Client: A lone tryptophan sits in a helix at the site on my target, a bacterial DUF3795 domain-containing protein. The target sequence is: MAKNIACCGLDCDECLAYKATVSNSDELRKQTADQWSKMFNGNIEPETINCLGCKSEVLFSHCNVCEIRKCSLDKGLDNCGKCSQFSCETVEGVLQHAPEARVNLERIKNFQ

My starting antibody Fv, numbered sequentially along each chain, is: VH: EVQLQQSGAELVRPGASVKLSCTTSGFTFDKNYLHWVKQRPEQGLEWIGRLDLYDGETKYDPKFQGKATITVDTSSNTAYLHLSSLTSEDTAVYYCDGYDHLDGIHYWGPGTSVTVSS VL: DIVMTQSPSSLTVTTGEKVTMTCKSSQSLDPKFPFPIYLTWYQQKPGQSPKLLIYWVSNRYSGVPDRFTGSGSGTDFTLSISGVQAEDLAVYYCQNDSNIPLTFGAGTKLELK

This is the structural model for those sequences.
């Protein structure tokens, strides 16, 4: 059961960027940069792959414009599973593509 | 190597039901999505619905609510499409599409032909 | 529901020509971090199942020739084939792979003279 989850329900312990950062692994940074360059149709450099979670001070640049992170932080919530409006259209935009995140947030919602 | 195998052609009477199968190999069955897609003769593609392989949740296009039911047997890596109350409008090829959501890759099965004939 | 509109519905060209076809979505498919733009292109040859051609707007699937190029953002997406070959005779479909219900364009049929 996931214990280190982002605002949107993704498991940071399974995230290559998080793993690369906590282990300071150049190989994992390269692997992450290659994957994300395909996903975002861009050229992401390995040295920019730094993230200790969306609630931390060490963030990958795209986290600064993440609507889910902003909303969760504005409401003082650890994640969307603790939101009374779960699962709103905003988080559904992510969950449609991340079945593991949906499972994590549903479990948190039901635990309450 | 990912492979999807689909059950053989079906010839059925109006009003009957049919159960189509899609068995996968090399596909991570407990972490991805599996879609079903309909293609009528000389027509385009229609998404029927999907199975979320993490938790077994299904979602359908509203047009197929009550017509189609997607189920799974994880022990055999097999998904099923149940079609009920068949009419001539259900005559089509039905594809399963294994979707690896992490790398964006769709793996299509060969399709199962269903012919509804009186 | 997101409607996918493809144009033209058919093209007749000679081998070696450049072909461009378009796909327009009724709503923006702009990325929502941390996820890409889920716009997918398929090729379907007569009597065959659809085959993945392009995923995430512009990424060629393994084995797809370099002559196939996908591009676009927002609501406007393009598939180009530089130097069309005889084996490219097919129907090409774009797909909203982003929002449920997932939806396909009606297809662009490519014919060779």
């Amino acid at each position: 059961m996931a214990k280190n989850i982002a605002c949107c329900g993704l498991d940071c312990d399974e995230c290559l960027a998080y793993k690369a950062t906590v282990s300071n692994s150049d190989e994992l940074r390269k692997q992450t940069a290659d994957q994300w360059s395909k996903m975002f149709n861009g050229n992401i450099e390995p040295e920019t792959i730094n993230c200790l979670g969306c609630k931390s001070e060490v963030l990958f640049s795209h986290c600064n414009v993440c609507e889910i992170r902003k909303c969760s932080l504005d409401k003082g919530l650890d994640n969307c599973g603790k939101c009374s409006q779960f699962s709103c259209e905003t988080v559904e935009g992510v969950l449609q593509h991340a079945p593991e995140a949906r499972v994590n947030l549903e479990r948190i919602k039901n635990f309450q | 190597e990912v492979q999807l195998q689909q059950s053989g052609a079906e010839l059925v009477r109006p009003g009957a039901s049919v159960k189509l199968s899609c068995t996968t190999s090399g596909f991570t069955f407990d972490k991805n999505y599996l879609h079903w897609v309909k293609q009528r003769p000389e027509q385009g593609l229609e998404w029927i619905g999907r199975l979320d392989l993490y938790d077994g949740e299904t979602k359908y296009d509203p047009k197929f609510q009550g017509k189609a039911t997607i189920t799974v047997d994880t022990s055999s890596n097999t998904a099923y499409l149940h079609l009920s109350s068949l009419t001539s409008e259900d005559t089509a090829v039905y594809y399963c599409d294994g979707y690896d959501h992490l790398d964006g890759i769709h793996y299509w099965g060969p399709g199962t032909s269903v012919t509804v004939s009186s | 529901d997101i409607v996918m509109t493809q144009s033209p519905s058919s093209l007749t060209v000679t081998t070696g020509e450049k072909v461009t076809m378009t796909c327009k979505s009724s709503q923006s498919l702009d990325p929502k971090f941390p996820f890409p733009i889920y716009l997918t292109w398929y090729q379907q040859k007569p009597g065959q199942s659809p085959k993945l051609l392009i995923y995430w707007v512009s990424n060629r699937y393994s084995g797809v020739p370099d002559r196939f190029t996908g591009s676009g953002s927002g609501t406007d997406f393009t598939l180009s084939i530089s130097g069309v070959q005889a084996e490219d005779l097919a129907v090409y479909y774009c797909q909203n792979d982003s929002n449920i219900p997932l939806t396909f364009g009606a297809g662009t049929k490519l014919e060779l003279k």

Consultant: All structures and binding verdicts here are computed, with no experiment behind them. The starting design, our first incumbent, has no reliable predicted pose.

Client: If we introduce light P36V/N99T, should we expect improvement?

Consultant: No, expect a decline. Neither this candidate nor the incumbent docks convincingly, so contacts cannot explain it.

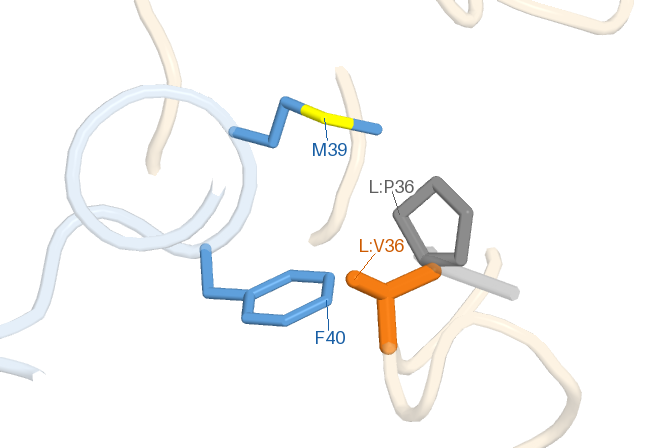
Light P36V near target Met39 and Phe40, with the old side chain gray, the new orange and the target blue. Throughout, dashed lines are the polar contacts of just the one model drawn; a bond that most other predictions lack is treated as absent in the text.

Client: Does predicted binding survive heavy K31L with light Y38H intact?

Consultant: No, it weakens. These mutations remove a charge and shrink a ring, but the pose remains too uncertain to interpret.

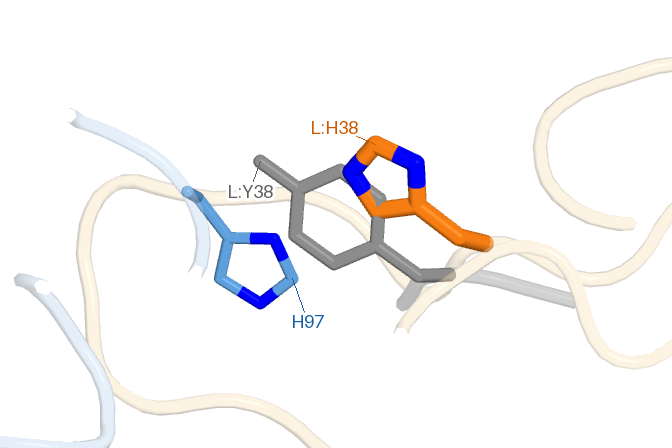
Light Y38H near target His97.

Client: Tell me what heavy D55I/H101R does to predicted affinity.

Consultant: It raises it, making this the incumbent. A credible pose appears: heavy Ile55 rests against target Pro99, Glu100 and Val103, while heavy Arg101 forms a salt bridge with target Glu100. Replacing an acid with a hydrophobe and adding a positive charge plausibly both suit this partly greasy, partly acidic helix.

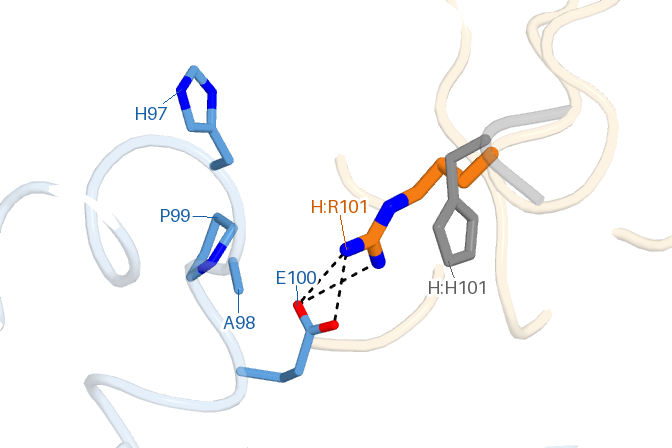
Heavy H101R beside target His97 through Glu100, with the old binder overlaid on the new pose.

Client: Tag heavy D52E/L102E with light K32R: better, worse or tie?

Consultant: Better, by prediction, and all three carry forward. Heavy Glu52 presses on target Pro99, which the shorter aspartate only grazes. Heavy Glu102 keeps the backbone hydrogen bond to target Gln35 but loses leucine's packing. Light Arg32 retains lysine's salt bridge to target Glu67 and adds a hydrogen bond to the target's Thr90 backbone. The credit cannot be divided.

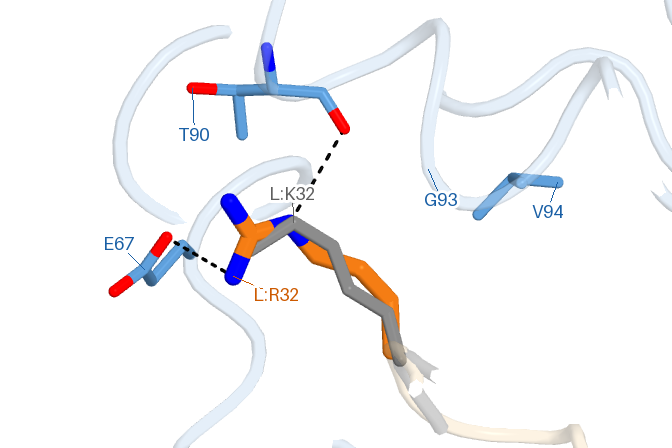
Light K32R among target Glu67, Thr90, Gly93 and Val94.

Client: Where does light R32Q/P34I/N59Y land relative to the incumbent?

Consultant: Below it, in the model. Light Gln32 loses both the salt bridge and the hydrogen bond. Light Ile34 reaches beyond target Leu10 to Phe40 and His62, but light Phe33 loses those two contacts, suggesting displacement. Light Tyr59 trades a hydrogen bond with target Asn41 for one to the Ser37 backbone.

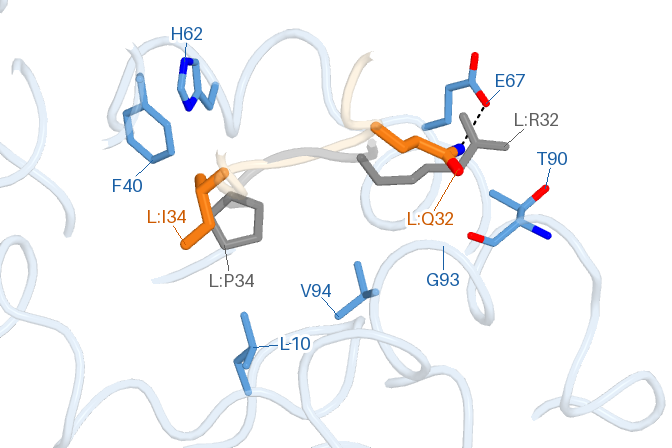
Light R32Q/P34I near target Leu10, Phe40, His62, Glu67 and Thr90.

Client: Classify heavy D30T with light D30E as affinity-enhancing, affinity-reducing or neutral.

Consultant: Predicted to be affinity-enhancing, so both stay. Neither position holds a steady contact before or after, so any effect is presumably indirect. Elsewhere, light Arg32 gains packing against target Ile68 and Val94, and light Phe35 against target Ala98.

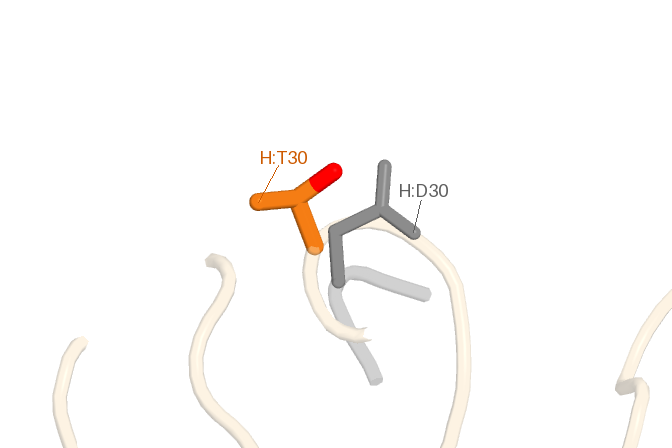
Heavy D30T, with no target residue close enough to draw.

Client: If we introduce light R32Q/F33P/W56L, should we expect improvement?

Consultant: No, expect a steep decline. Light Gln32 again gives up arginine's polar contacts. Light Pro33 keeps target His62 and finds Cys66, but loses Phe40 and Phe60. Light Leu56 keeps target Met39 and gains a backbone hydrogen bond to Asn41, but loses Lys38. Removing two large rings probably leaves hydrophobic surface poorly covered.

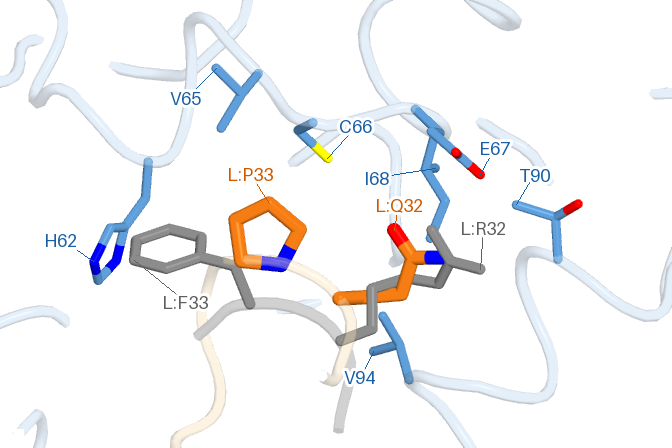
Light R32Q/F33P near target His62, Cys66, Glu67, Ile68 and Val94.

Client: Does predicted binding survive heavy Y33W/R50T intact?

Consultant: No, it weakens. Heavy Trp33 skims target Gln96 rather than His97 and Pro99, so its extra bulk buys little. Heavy position 50 has no lasting contact either way. Heavy Ile55 also loses target Val103, hinting at a shifted fit.

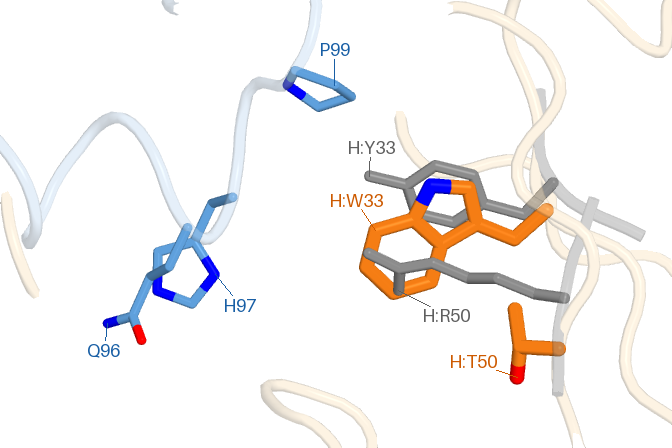
Heavy Y33W/R50T near target Gln96, His97 and Pro99.

Client: What does light F35N/V57R do to predicted affinity?

Consultant: It lowers it. Light Phe35 covers target Val94, His97 and Ala98; asparagine keeps only His97 and hydrogen-bonds to the target's Gly93 backbone. Light Arg57 bonds to target Asn41, which valine merely brushes. The new polar contacts apparently cannot repay the lost packing.

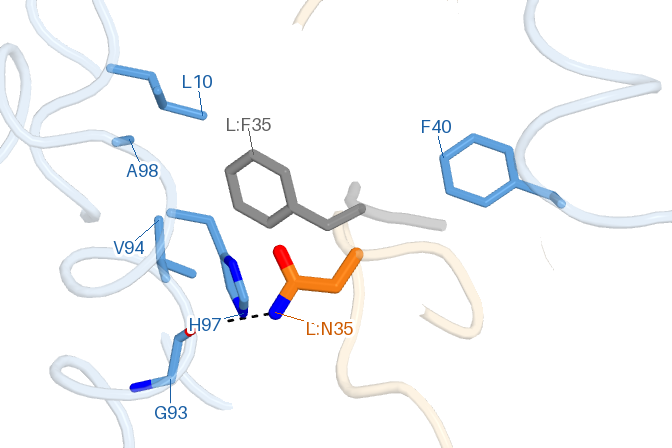
Light F35N near target Gly93, Val94, His97 and Ala98.

Client: Better, worse or tie for heavy I55F/R101H?

Consultant: Far worse, as modelled. Heavy Phe55 slides from target Pro99 and Glu100 toward Arg102 and Glu106, keeping Val103. Heavy His101 leans on target Pro99, losing arginine's salt bridge to Glu100 and hydrogen bond to the His97 backbone. Heavy Glu102 now lies near target Glu100, where the like charges probably repel.

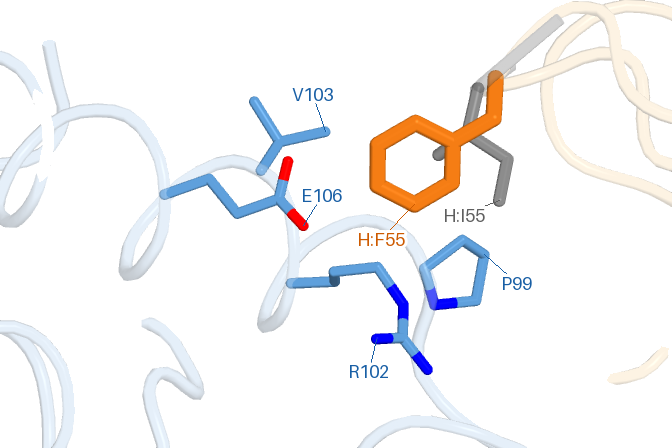
Heavy I55F near target Pro99, Arg102, Val103 and Glu106, with the old binder overlaid on the new pose.

Client: Where does heavy R101K with light Y38E land?

Consultant: Far below the incumbent, by prediction. Heavy Lys101 preserves the salt bridge to target Glu100 but not the bond to the His97 backbone. Light Glu38 scarcely reaches target His97, against which tyrosine packs. Either loss could matter; keeping the salt bridge is not enough.

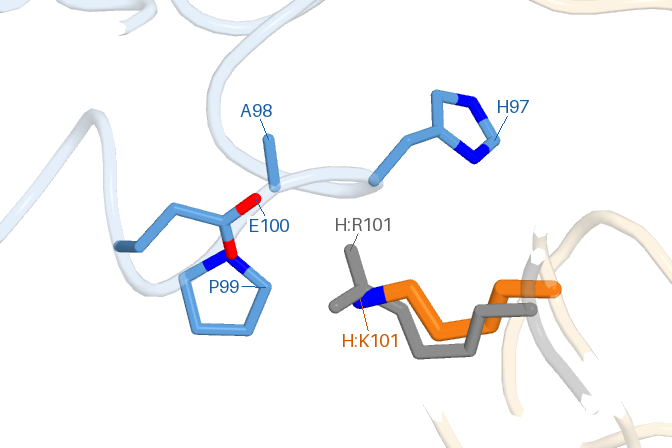
Heavy R101K beside target His97 through Glu100.

Client: How would you classify heavy Y33Q with light R32S/Y55V?

Consultant: Affinity-reducing, in the model. Heavy Gln33 and light Val55, a framework position, lose their tyrosines' glancing contacts. Light Ser32 seems too short to replace arginine, losing the salt bridge to target Glu67 and the bond to Thr90, and only brushing Ile68 and Val94.

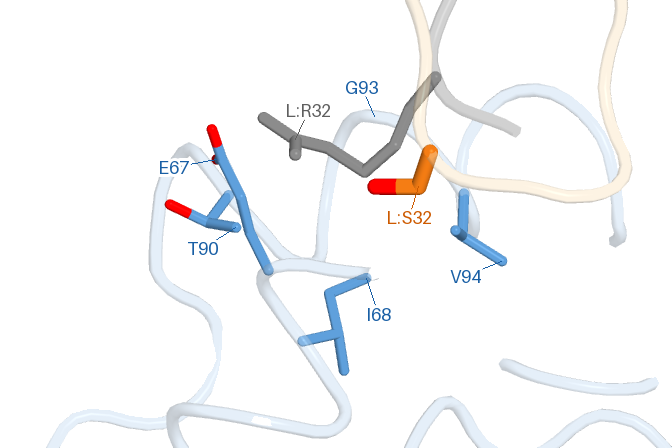
Light R32S near target Glu67, Ile68, Thr90 and Val94.

Client: Should we expect improvement from heavy R101Y with light Y55Q?

Consultant: No, expect a decline. Heavy Tyr101 lies against target His97, Ala98 and Pro99, but cannot pair charges with Glu100, a likely cost. Heavy Ile55 also loses target Pro99 and Val103, and light Gln55 drops a faint contact with target Lys38.

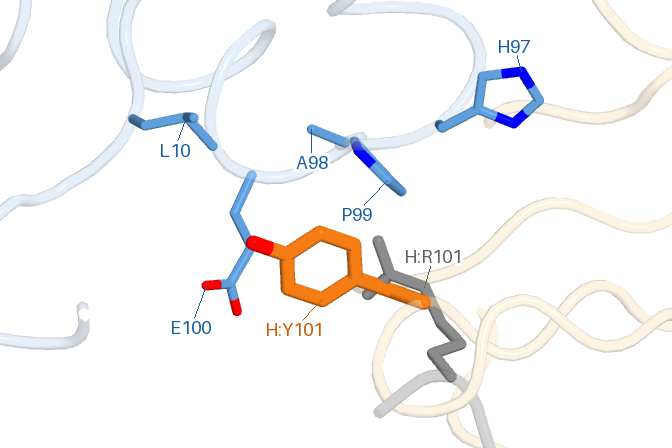
Heavy R101Y near target Leu10 and His97 through Glu100.

Client: Does predicted binding survive heavy I55F with light V57S?

Consultant: No, it weakens. Here heavy Phe55 keeps target Pro99 and Glu100 but loses Val103, while light Ser57, like valine, hardly meets target Asn41. In neither candidate carrying it does phenylalanine span the same patch as isoleucine, suggesting a poorer shape match.

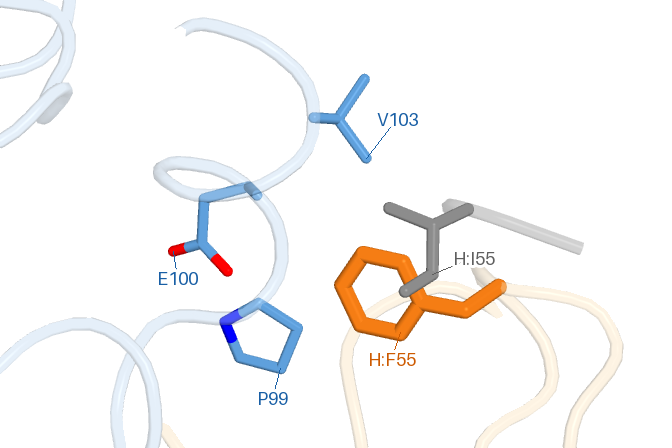
Heavy I55F beside target Pro99, Glu100 and Val103.

Client: What does heavy Y99K with light P101R do to predicted affinity?

Consultant: It raises it, and both mutations join the incumbent. Neither position steadily touches the target before or after, so the cause is unclear. Heavy Tyr33 and light Ile100 gain packing on target Pro99, and light Pro31 on target Phe40. Light Arg32 loses its salt bridge to target Glu67, and heavy Arg101 its bond to target His97, so neither appears indispensable.

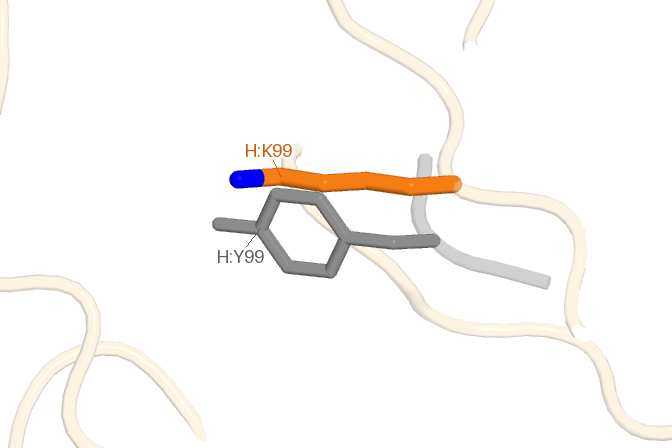
Heavy Y99K, with no target residue close enough to draw.

Client: Better, worse or tie for light P36I/I100F?

Consultant: Far worse, by prediction, and no trustworthy pose remains. In the incumbent, light Pro36 meets target Met39, and light Ile100 meets target His97 and Pro99. Losing proline's rigidity or crowding in a ring could be responsible.

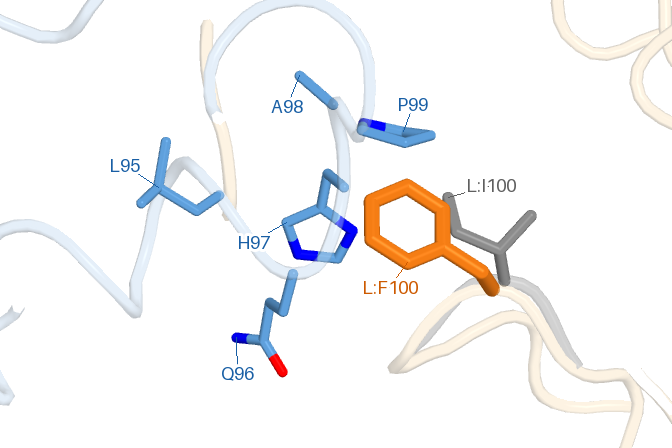
Light I100F near target Leu95 through Pro99, with the variant overlaid on the earlier pose.

Client: Where does heavy R101H with light F33G land?

Consultant: Far below the incumbent, as computed. Heavy His101 exchanges the salt bridge for a faint touch on target Glu100. Light Phe33 nestles among target Trp36, Phe40, Phe60 and His62; glycine only skims His62 and Val94, presumably leaving that aromatic pocket empty.

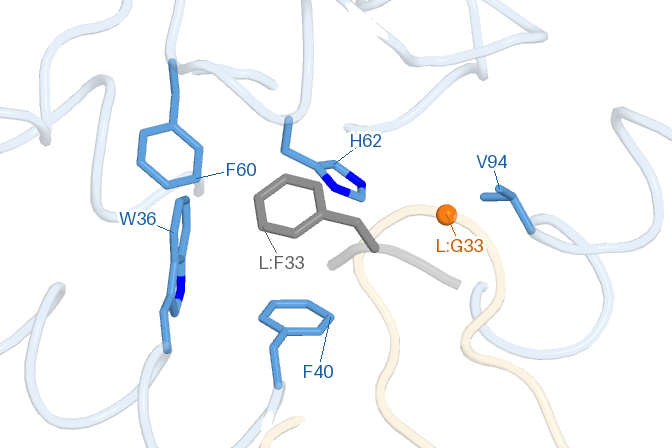
Light F33G among target Trp36, Phe40, Phe60, His62 and Val94.

Client: Which design is best overall, and what does this target want?

Consultant: The incumbent, with heavy D30T/D52E/D55I/Y99K/H101R/L102E and light D30E/K32R/P101R. It is predicted to bind far better than the start, with a confidently modelled interface: VH: EVQLQQSGAELVRPGASVKLSCTTSGFTFTKNYLHWVKQRPEQGLEWIGRLELYIGETKYDPKFQGKATITVDTSSNTAYLHLSSLTSEDTAVYYCDGKDREDGIHYWGPGTSVTVSS VL: DIVMTQSPSSLTVTTGEKVTMTCKSSQSLEPRFPFPIYLTWYQQKPGQSPKLLIYWVSNRYSGVPDRFTGSGSGTDFTLSISGVQAEDLAVYYCQNDSNIRLTFGAGTKLELK

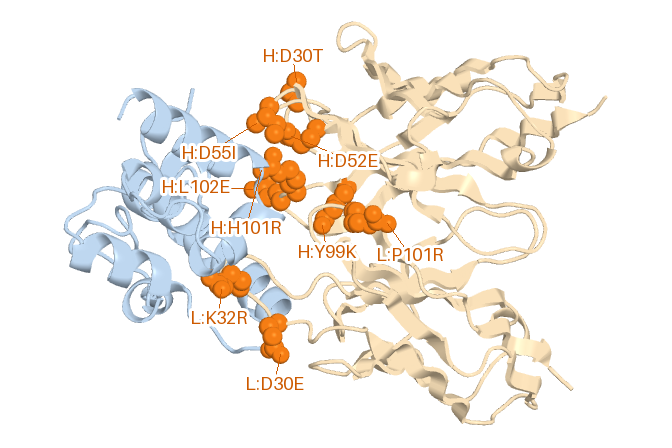
The final complex, target pale blue and binder pale orange, with side chains that differ from the start as orange spheres.

Every candidate changes several positions, so individual preferences are inferences. The predictions favor a hydrophobic light CDR1: Phe33 in the target's aromatic pocket around Trp36, Phe35 against target Leu10, Val94 and His97, and Tyr38 on target His97, with the neighboring prolines retained. They also favor light Arg32, whose long side chain reaches the target's Thr90 backbone, and light Trp56 and Asn59 around target Lys38.

On the target's Pro99 helix, they favor branched aliphatic side chains at heavy 55 and light 100, tyrosine at heavy 33, and arginine at heavy 101 to pair with target Glu100. They disfavor shrinking the contacting aromatics, swapping either isoleucine for phenylalanine, or replacing light Arg32 or heavy Arg101.